A nanobody against the phage gp6-like head-tail connector protein

The starting design is a 113-residue nanobody that sits against helical and loop segments of its target, the phage gp6-like head-tail connector protein from Eubacteriales. All structures and binding outcomes described here come from computation rather than measurement.

Target sequence: MLEDIRRYLQITYEDEDTDQVLRGLIERGKQIIDDYAGTPQDYDSEGMPRQLLFDYVRYGRSHALEMFEINFRHDLIALRELAEEKMNENQDTD

Starting nanobody: QVQLVESGGGLVQPGRSLRLSCAASGYTVSLGASAWYRQAPGKQRELVASITSDGRTMYADSVKGRFTISRDNGKNTVYLQMNSLKPEDTAVYYCNVNGGEYWGQGTQVTVSS

Computed backbone of the complex, before any changes:
Amino acid sequence: MLEDIRRYLQITYEDEDTDQVLRGLIERGKQIIDDYAGTPQDYDSEGMPRQLLFDYVRYGRSHALEMFEINFRHDLIALRELAEEKMNENQDTD
Amino acid sequence: QVQLVESGGGLVQPGRSLRLSCAASGYTVSLGASAWYRQAPGKQRELVASITSDGRTMYADSVKGRFTISRDNGKNTVYLQMNSLKPEDTAVYYCNVNGGEYWGQGTQVTVSS
């Protein structure tokens, strides 16, 4: 996760202070996105949760987190709907 | 150093109830979403129930009306109350928090006559 985030943000230098800030943003981003979706999400596979987490971290580094929910509102709503569908898709064979 | 410990599983007859507990240490369960998953032998792991930091809940259709997820923030513990158990509920039950990062060891639930 951290290495993928560094690549996304084009951070090529080694700096532990930067890495600690990124780790904090990653953890908080997962908590916020999971809450919006209503369930814990998979951030390791390619998909909407991973893209949203990457953008959350990007906004956090720019001190723009108050704009994250506004700018990604439709994506966050779509994520909640998708999480509800996935929950019920695994039950169709019941 | 996050640890999740599931308990409360066992062997019960159909129609009976069990209450599963997921006690957390090193992580505060009220900060984000928590979930219960289950995996029956030869089946995919499936999401059963979830609860958000503000207490919103979701349930799989197969358990709606029978199972209730809850959280005690003072005990840092997430619960799954399972009523009217069926043989189809037989599985290992896992709790999960923080975007799938932390998992418990699982607790076996067997519903059989």

Numbering is sequential along each chain and follows no antibody scheme. Target Asp35 takes hydrogen bonds from binder Ala33 in CDR1 and from Ser53 and Arg56 in CDR2. Binder Ala33, Ala35, Leu47, Ser50 and Thr52 cover the adjoining target loop, Gly38 to Pro40, while Met58 and Asp61 reach target Met87 and Asn88, respectively. CDR3 meets target Lys30 and Asp34. Each candidate is made from, and compared with, the best design so far, called the template.

The first candidate, Leu31→Phe + Ser50→Tyr + Gly99→Phe, alters all three CDRs, and predicted affinity decreases sharply. In the template, Leu31 only grazes the target, Ser50 hydrogen-bonds to the backbone of target Gly38, and the Gly99 backbone bonds to target Asp34. The candidate cannot be placed reliably. Its rings may crowd these close approaches, but no single replacement can be blamed.

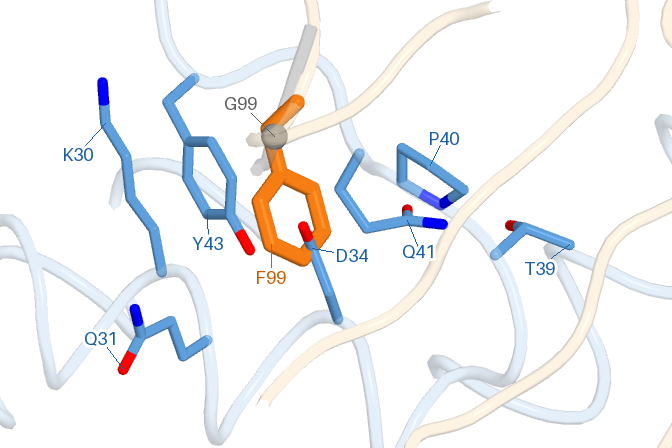
Gly99→Phe overlaid on the template pose near target Lys30, Asp34 and Pro40, with the old side chain gray, the new one orange and target residues blue. The close-ups each come from a single predicted structure, whose polar contacts are dashed; the text goes by what most predictions agree on, which may be fewer bonds.

With Leu31→Arg in CDR1, computed binding is essentially unchanged. Leucine brushes target Gln31 and Asp35, whereas arginine brushes only Gln31 and finds no salt bridge. Binder Met58 gains a contact with target Thr39 to no evident benefit, and the template stands.

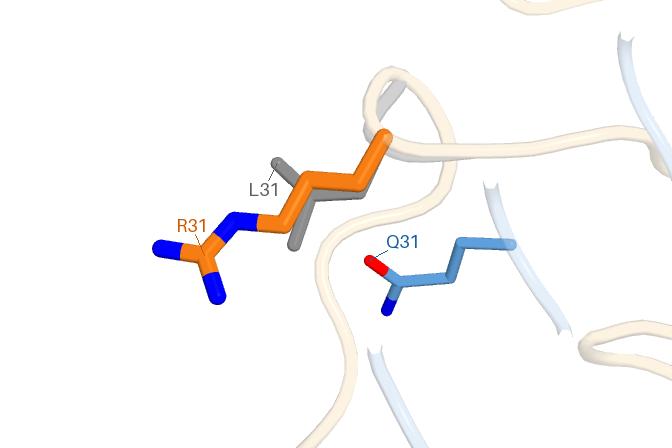
Leu31→Arg beside target Gln31.

Thr52→Tyr in CDR2 makes the nanobody far less likely to bind, by the model. Threonine lies against target Asp35 and Gly38, and the tyrosine candidate has no dependable pose. Packing against glycine means approaching the target's main chain, which probably leaves too little room for a ring.

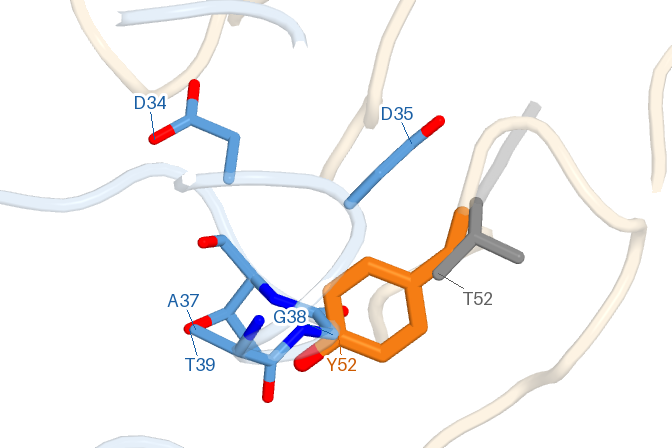
Thr52→Tyr overlaid on the template pose near target Asp35, Gly38 and Thr39.

With Ala33→Thr in CDR1, predicted affinity increases. Threonine keeps alanine's packing against target Asp34, Thr39 and Pro40 and its backbone hydrogen bond to Asp35, then adds a side-chain bond to that aspartate. The hydroxyl appears to supply a polar partner at little cost in space. This candidate becomes the template.

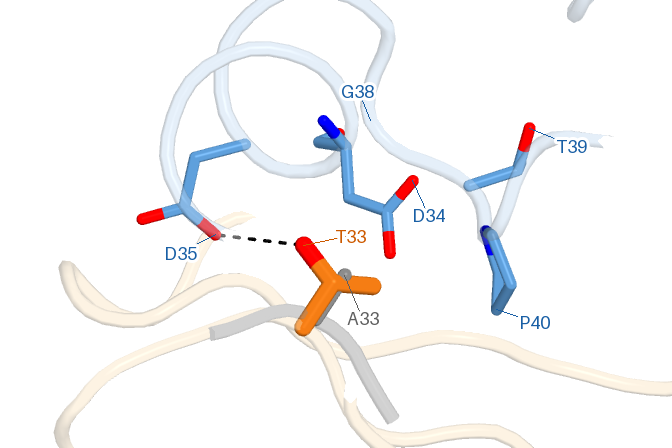
Ala33→Thr among target Asp34, Asp35, Thr39 and Pro40.

Thr33→Leu + Ser50→Gly + Met58→Leu, spanning CDR1 and CDR2, sends computed binding down steeply. No trustworthy pose remains to inspect. Leucine and glycine lack the hydroxyls that bonded to target Asp35 and Gly38, a plausible cost, although this candidate cannot separate those losses from the change at binder position 58.

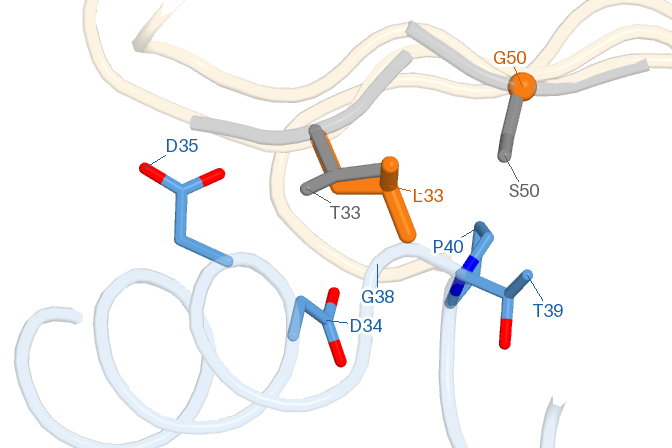
Thr33→Leu + Ser50→Gly overlaid on the template pose near target Asp35, Gly38 and Thr39.

Met58→Leu alone leaves predicted affinity about level. Leucine retains methionine's contacts with target Gly38, Glu84 and Met87 but loses Thr39, while binder Lys64 gains a hydrogen bond to target Asn88. Either hydrophobic side chain seems adequate, which points to positions 33 and 50 as likelier causes of the preceding loss. The template keeps methionine.

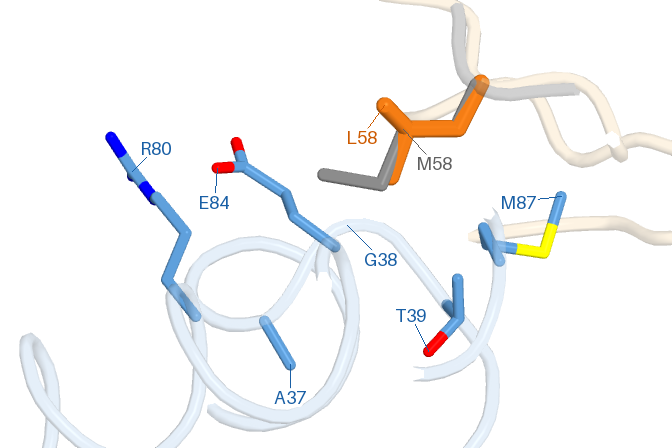
Met58→Leu with target Gly38, Thr39, Glu84 and Met87.

After Ser50→Gln in CDR2, computed binding goes down by a wide margin. Serine bonds to the backbone of target Gly38 and rests against Thr39, whereas the candidate has no reliable placement. Glutamine can also form hydrogen bonds, so polarity alone seems insufficient, and the longer side chain probably overshoots a gap that suits serine.

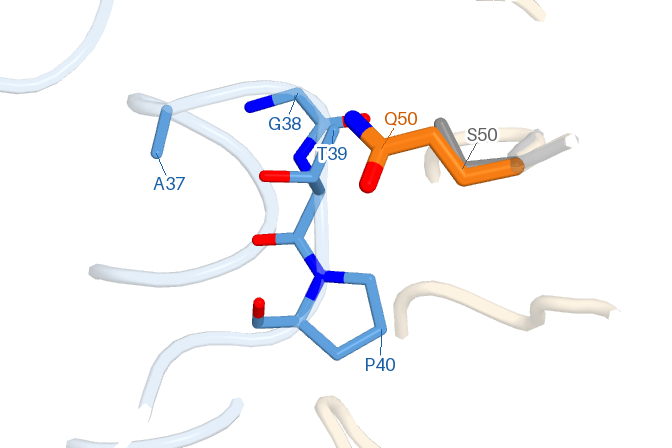
Ser50→Gln overlaid on the template pose near target Gly38, Thr39 and Pro40.

Glu101→Asp in CDR3 makes the design more likely to bind, by the model. Both acids form a salt bridge with target Lys30, but aspartate also packs against it, and binder Thr33 gains a hydrogen bond to the backbone of target Asp35. The shorter acid may let the surfaces settle closer while preserving the charge pair. Asp101 joins Thr33 in the template.

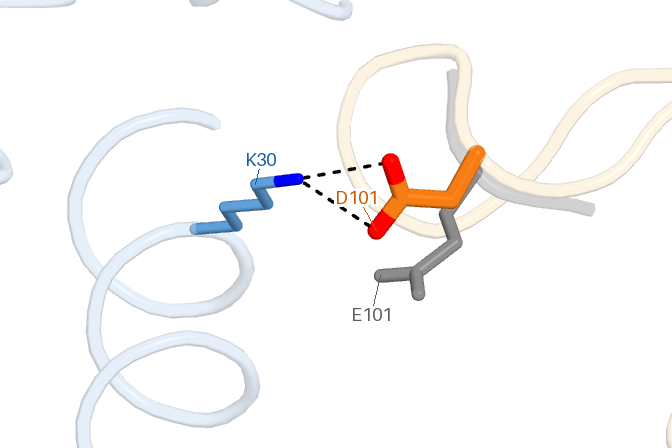
Glu101→Asp beside target Lys30.

For Gly32→Ser + Asn98→Tyr + Tyr102→Trp, in CDR1 and CDR3, predicted affinity decreases. Gly32 and Asn98 only skim the target. Ser32 now packs against target Gln31, and Tyr98 lies on target Glu27, Lys30 and Gln31, bonding to the Glu27 backbone. Binder position 102 makes no lasting contact in either form. The added contacts do not explain the loss, and the replacements are dropped.

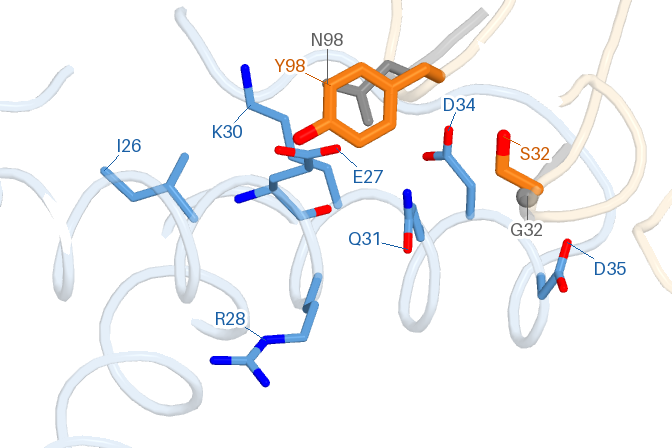
Asn98→Tyr + Gly32→Ser with target Glu27, Lys30 and Gln31.

With Gly99→Leu in CDR3, computed binding goes down sharply. The backbone hydrogen bond to target Asp34 disappears, the pose shifts, and leucine lands against target Glu27. Binder Thr33 loses its bonds to the backbone of target Asp34 and Asp35, and Asp101 its packing against target Lys30. Glycine probably allows a close approach or loop shape that bulky residues cannot, consistent with the earlier candidate carrying phenylalanine here.

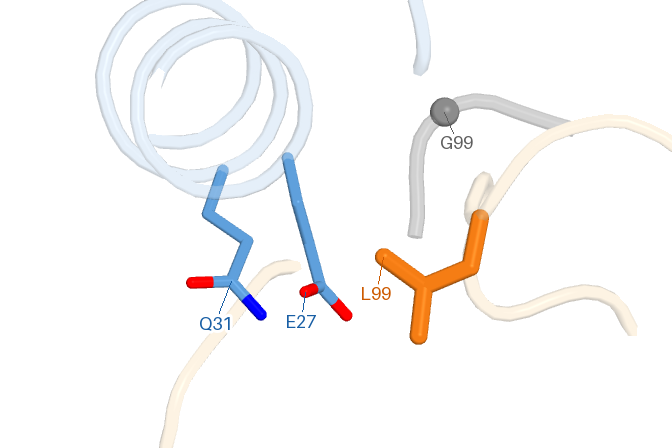
Gly99→Leu near target Glu27 and Gln31, with the template overlaid on the candidate's pose.

Tyr59→Leu in CDR2 leaves the design about as likely to bind, by the model. Both side chains make only glancing contact with target Met87, so there is apparently little to gain or lose in this exchange. Tyrosine stays in the template.

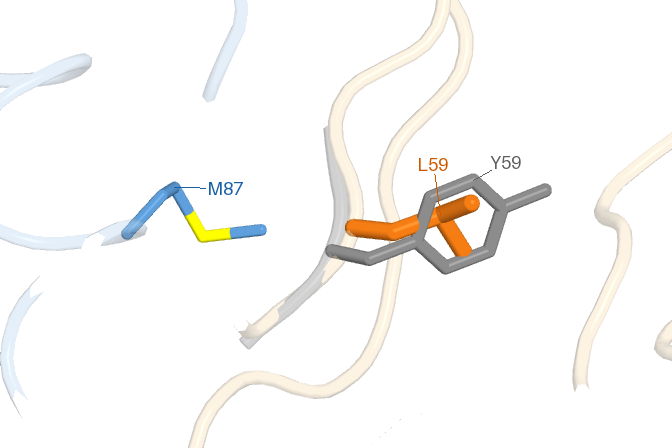
Tyr59→Leu beside target Met87.

Under Leu31→Asn + Gly32→Asn + Arg56→Tyr, predicted affinity decreases greatly. The two CDR1 positions previously just brushed target Gln31 and Asp35, while Arg56 in CDR2 bonded to the Asp35 backbone. Losing that bond or crowding position 32 could be responsible, but without a dependable pose the cause remains open.

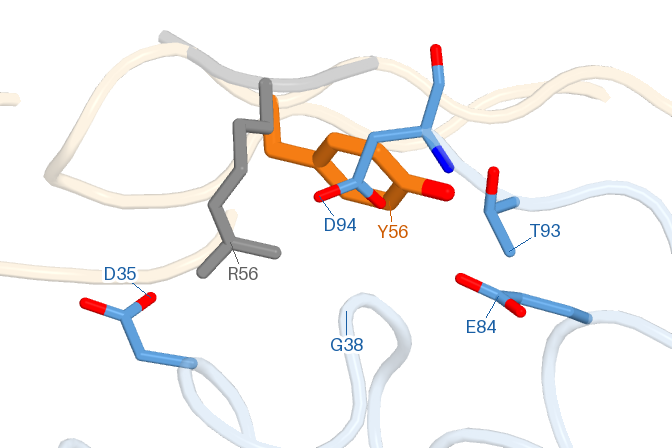
Arg56→Tyr overlaid on the template pose near target Asp35, Gly38 and Glu84.

The candidate Gly32→Glu + Ser53→Lys + Asp101→Glu is much less likely to bind, by the model. Its placement is uncertain, so the explanation rests on the template. Lysine removes the CDR2 hydroxyl that bonds to target Asp35, Glu32 puts a negative charge near that same acid, and Glu101 undoes the earlier gain at target Lys30. Each may contribute, and any attraction between the new lysine and Asp35 evidently fails to compensate.

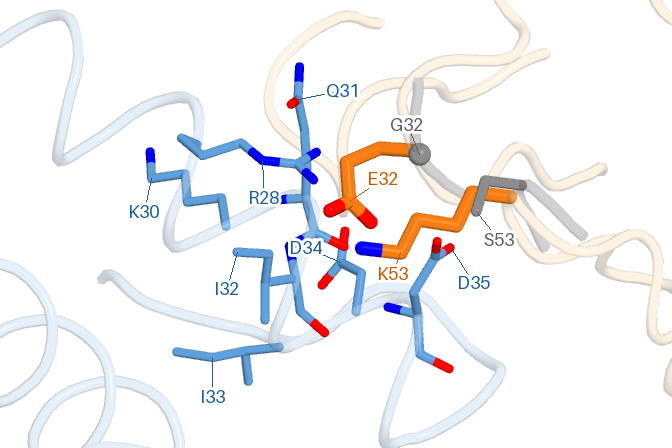
Gly32→Glu + Ser53→Lys overlaid on the template pose near target Gln31, Asp34 and Asp35.

With Val29→Ile + Thr33→Ser + Met58→Lys, computed binding goes far down. No reliable complex emerges. Val29 in CDR1 had no persistent target contact, though it could support the loop. Serine keeps the hydroxyl at position 33 but lacks a methyl group for packing near target Thr39 and Pro40, and lysine brings charge where methionine lay against target Gly38, Glu84 and Met87. These possible costs cannot be separated.

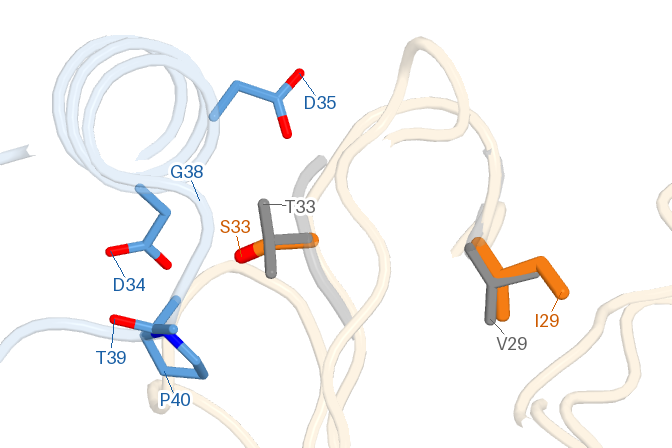
Thr33→Ser + Val29→Ile overlaid on the template pose near target Asp34, Asp35, Thr39 and Pro40.

For Leu31→Val + Tyr59→Trp + Gly100→Lys, one replacement in each CDR, predicted affinity increases. All three positions previously had little or no contact. Val31 now packs against target Gln31 and bonds through its backbone to Arg28, while Lys100 lies against target Pro40 and Gln41. Trp59 spreads over target Asn88, Glu89 and Asn90, forming a backbone-to-backbone hydrogen bond with Asn88.

Elsewhere, binder Thr57 pairs its backbone with that of target Asn90, and framework Tyr37 meets target Pro40. Binder Met58 trades target Glu84 for Ala83, and Thr33 gives up its bonds to the target backbone. The broad indole may help hold the target loop alongside CDR2 as tyrosine and leucine did not, but no replacement can be credited individually. All three enter the template.

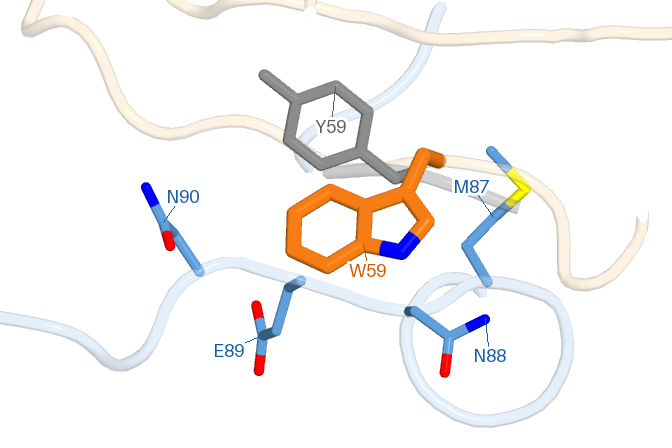
Tyr59→Trp with target Met87, Asn88, Glu89 and Asn90.

After Tyr27→Asn in CDR1, computed binding goes down steeply. Tyrosine only grazes target Glu27 and Gln31, and asparagine makes no stable contact. Yet binder Val31 loses its hold on target Arg28 and Gln31, and Tyr37 leaves target Pro40. The ring may therefore support the shape of CDR1, and the template retains it.

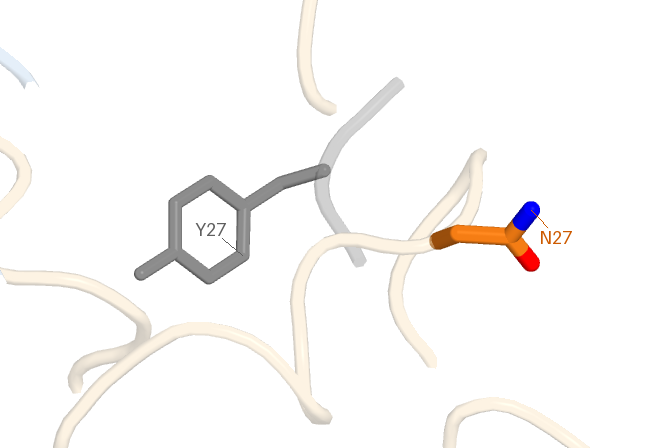
Tyr27→Asn, with the template overlaid on the candidate's pose.

The best design overall carries Leu31→Val + Ala33→Thr + Tyr59→Trp + Gly100→Lys + Glu101→Asp. Its predicted affinity is far above that of the starting nanobody, and its interface is modelled with confidence.

Final nanobody: QVQLVESGGGLVQPGRSLRLSCAASGYTVSVGTSAWYRQAPGKQRELVASITSDGRTMWADSVKGRFTISRDNGKNTVYLQMNSLKPEDTAVYYCNVNGKDYWGQGTQVTVSS

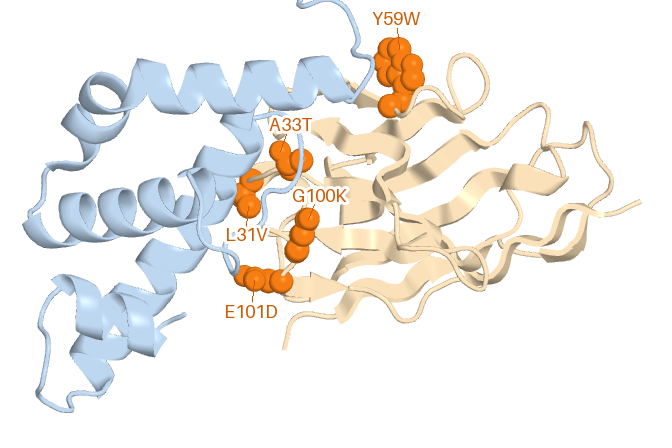
The whole final complex, with the target pale blue, the binder pale orange and side chains that differ from the start as orange spheres.

Against this target, the predictions favor compact binder residues over target Asp34 to Pro40. Thr33 and Ser53 offer hydroxyls to target Asp35, Arg56 bonds to its backbone, Ser50 and Thr52 fit against target Gly38, and Gly99 brings its backbone to target Asp34. Around this center, they favor a short acid at binder position 101 for target Lys30 and accept methionine or leucine at position 58. Val31, Trp59 and Lys100 are favored as a set, extending the interface toward target Arg28, Asn88 to Asn90, and Gln41, respectively.

The predictions disfavor larger side chains at binder positions 50, 52 and 99, and loss of the ring at 27 despite its slight contact. Replacements of Gly32, Thr33, Ser53, Arg56 or Asn98, and lysine at 58, also warrant caution, although they fared poorly only in combination with other changes. Added contacts at the edge appear worthwhile only while the close central fit is preserved.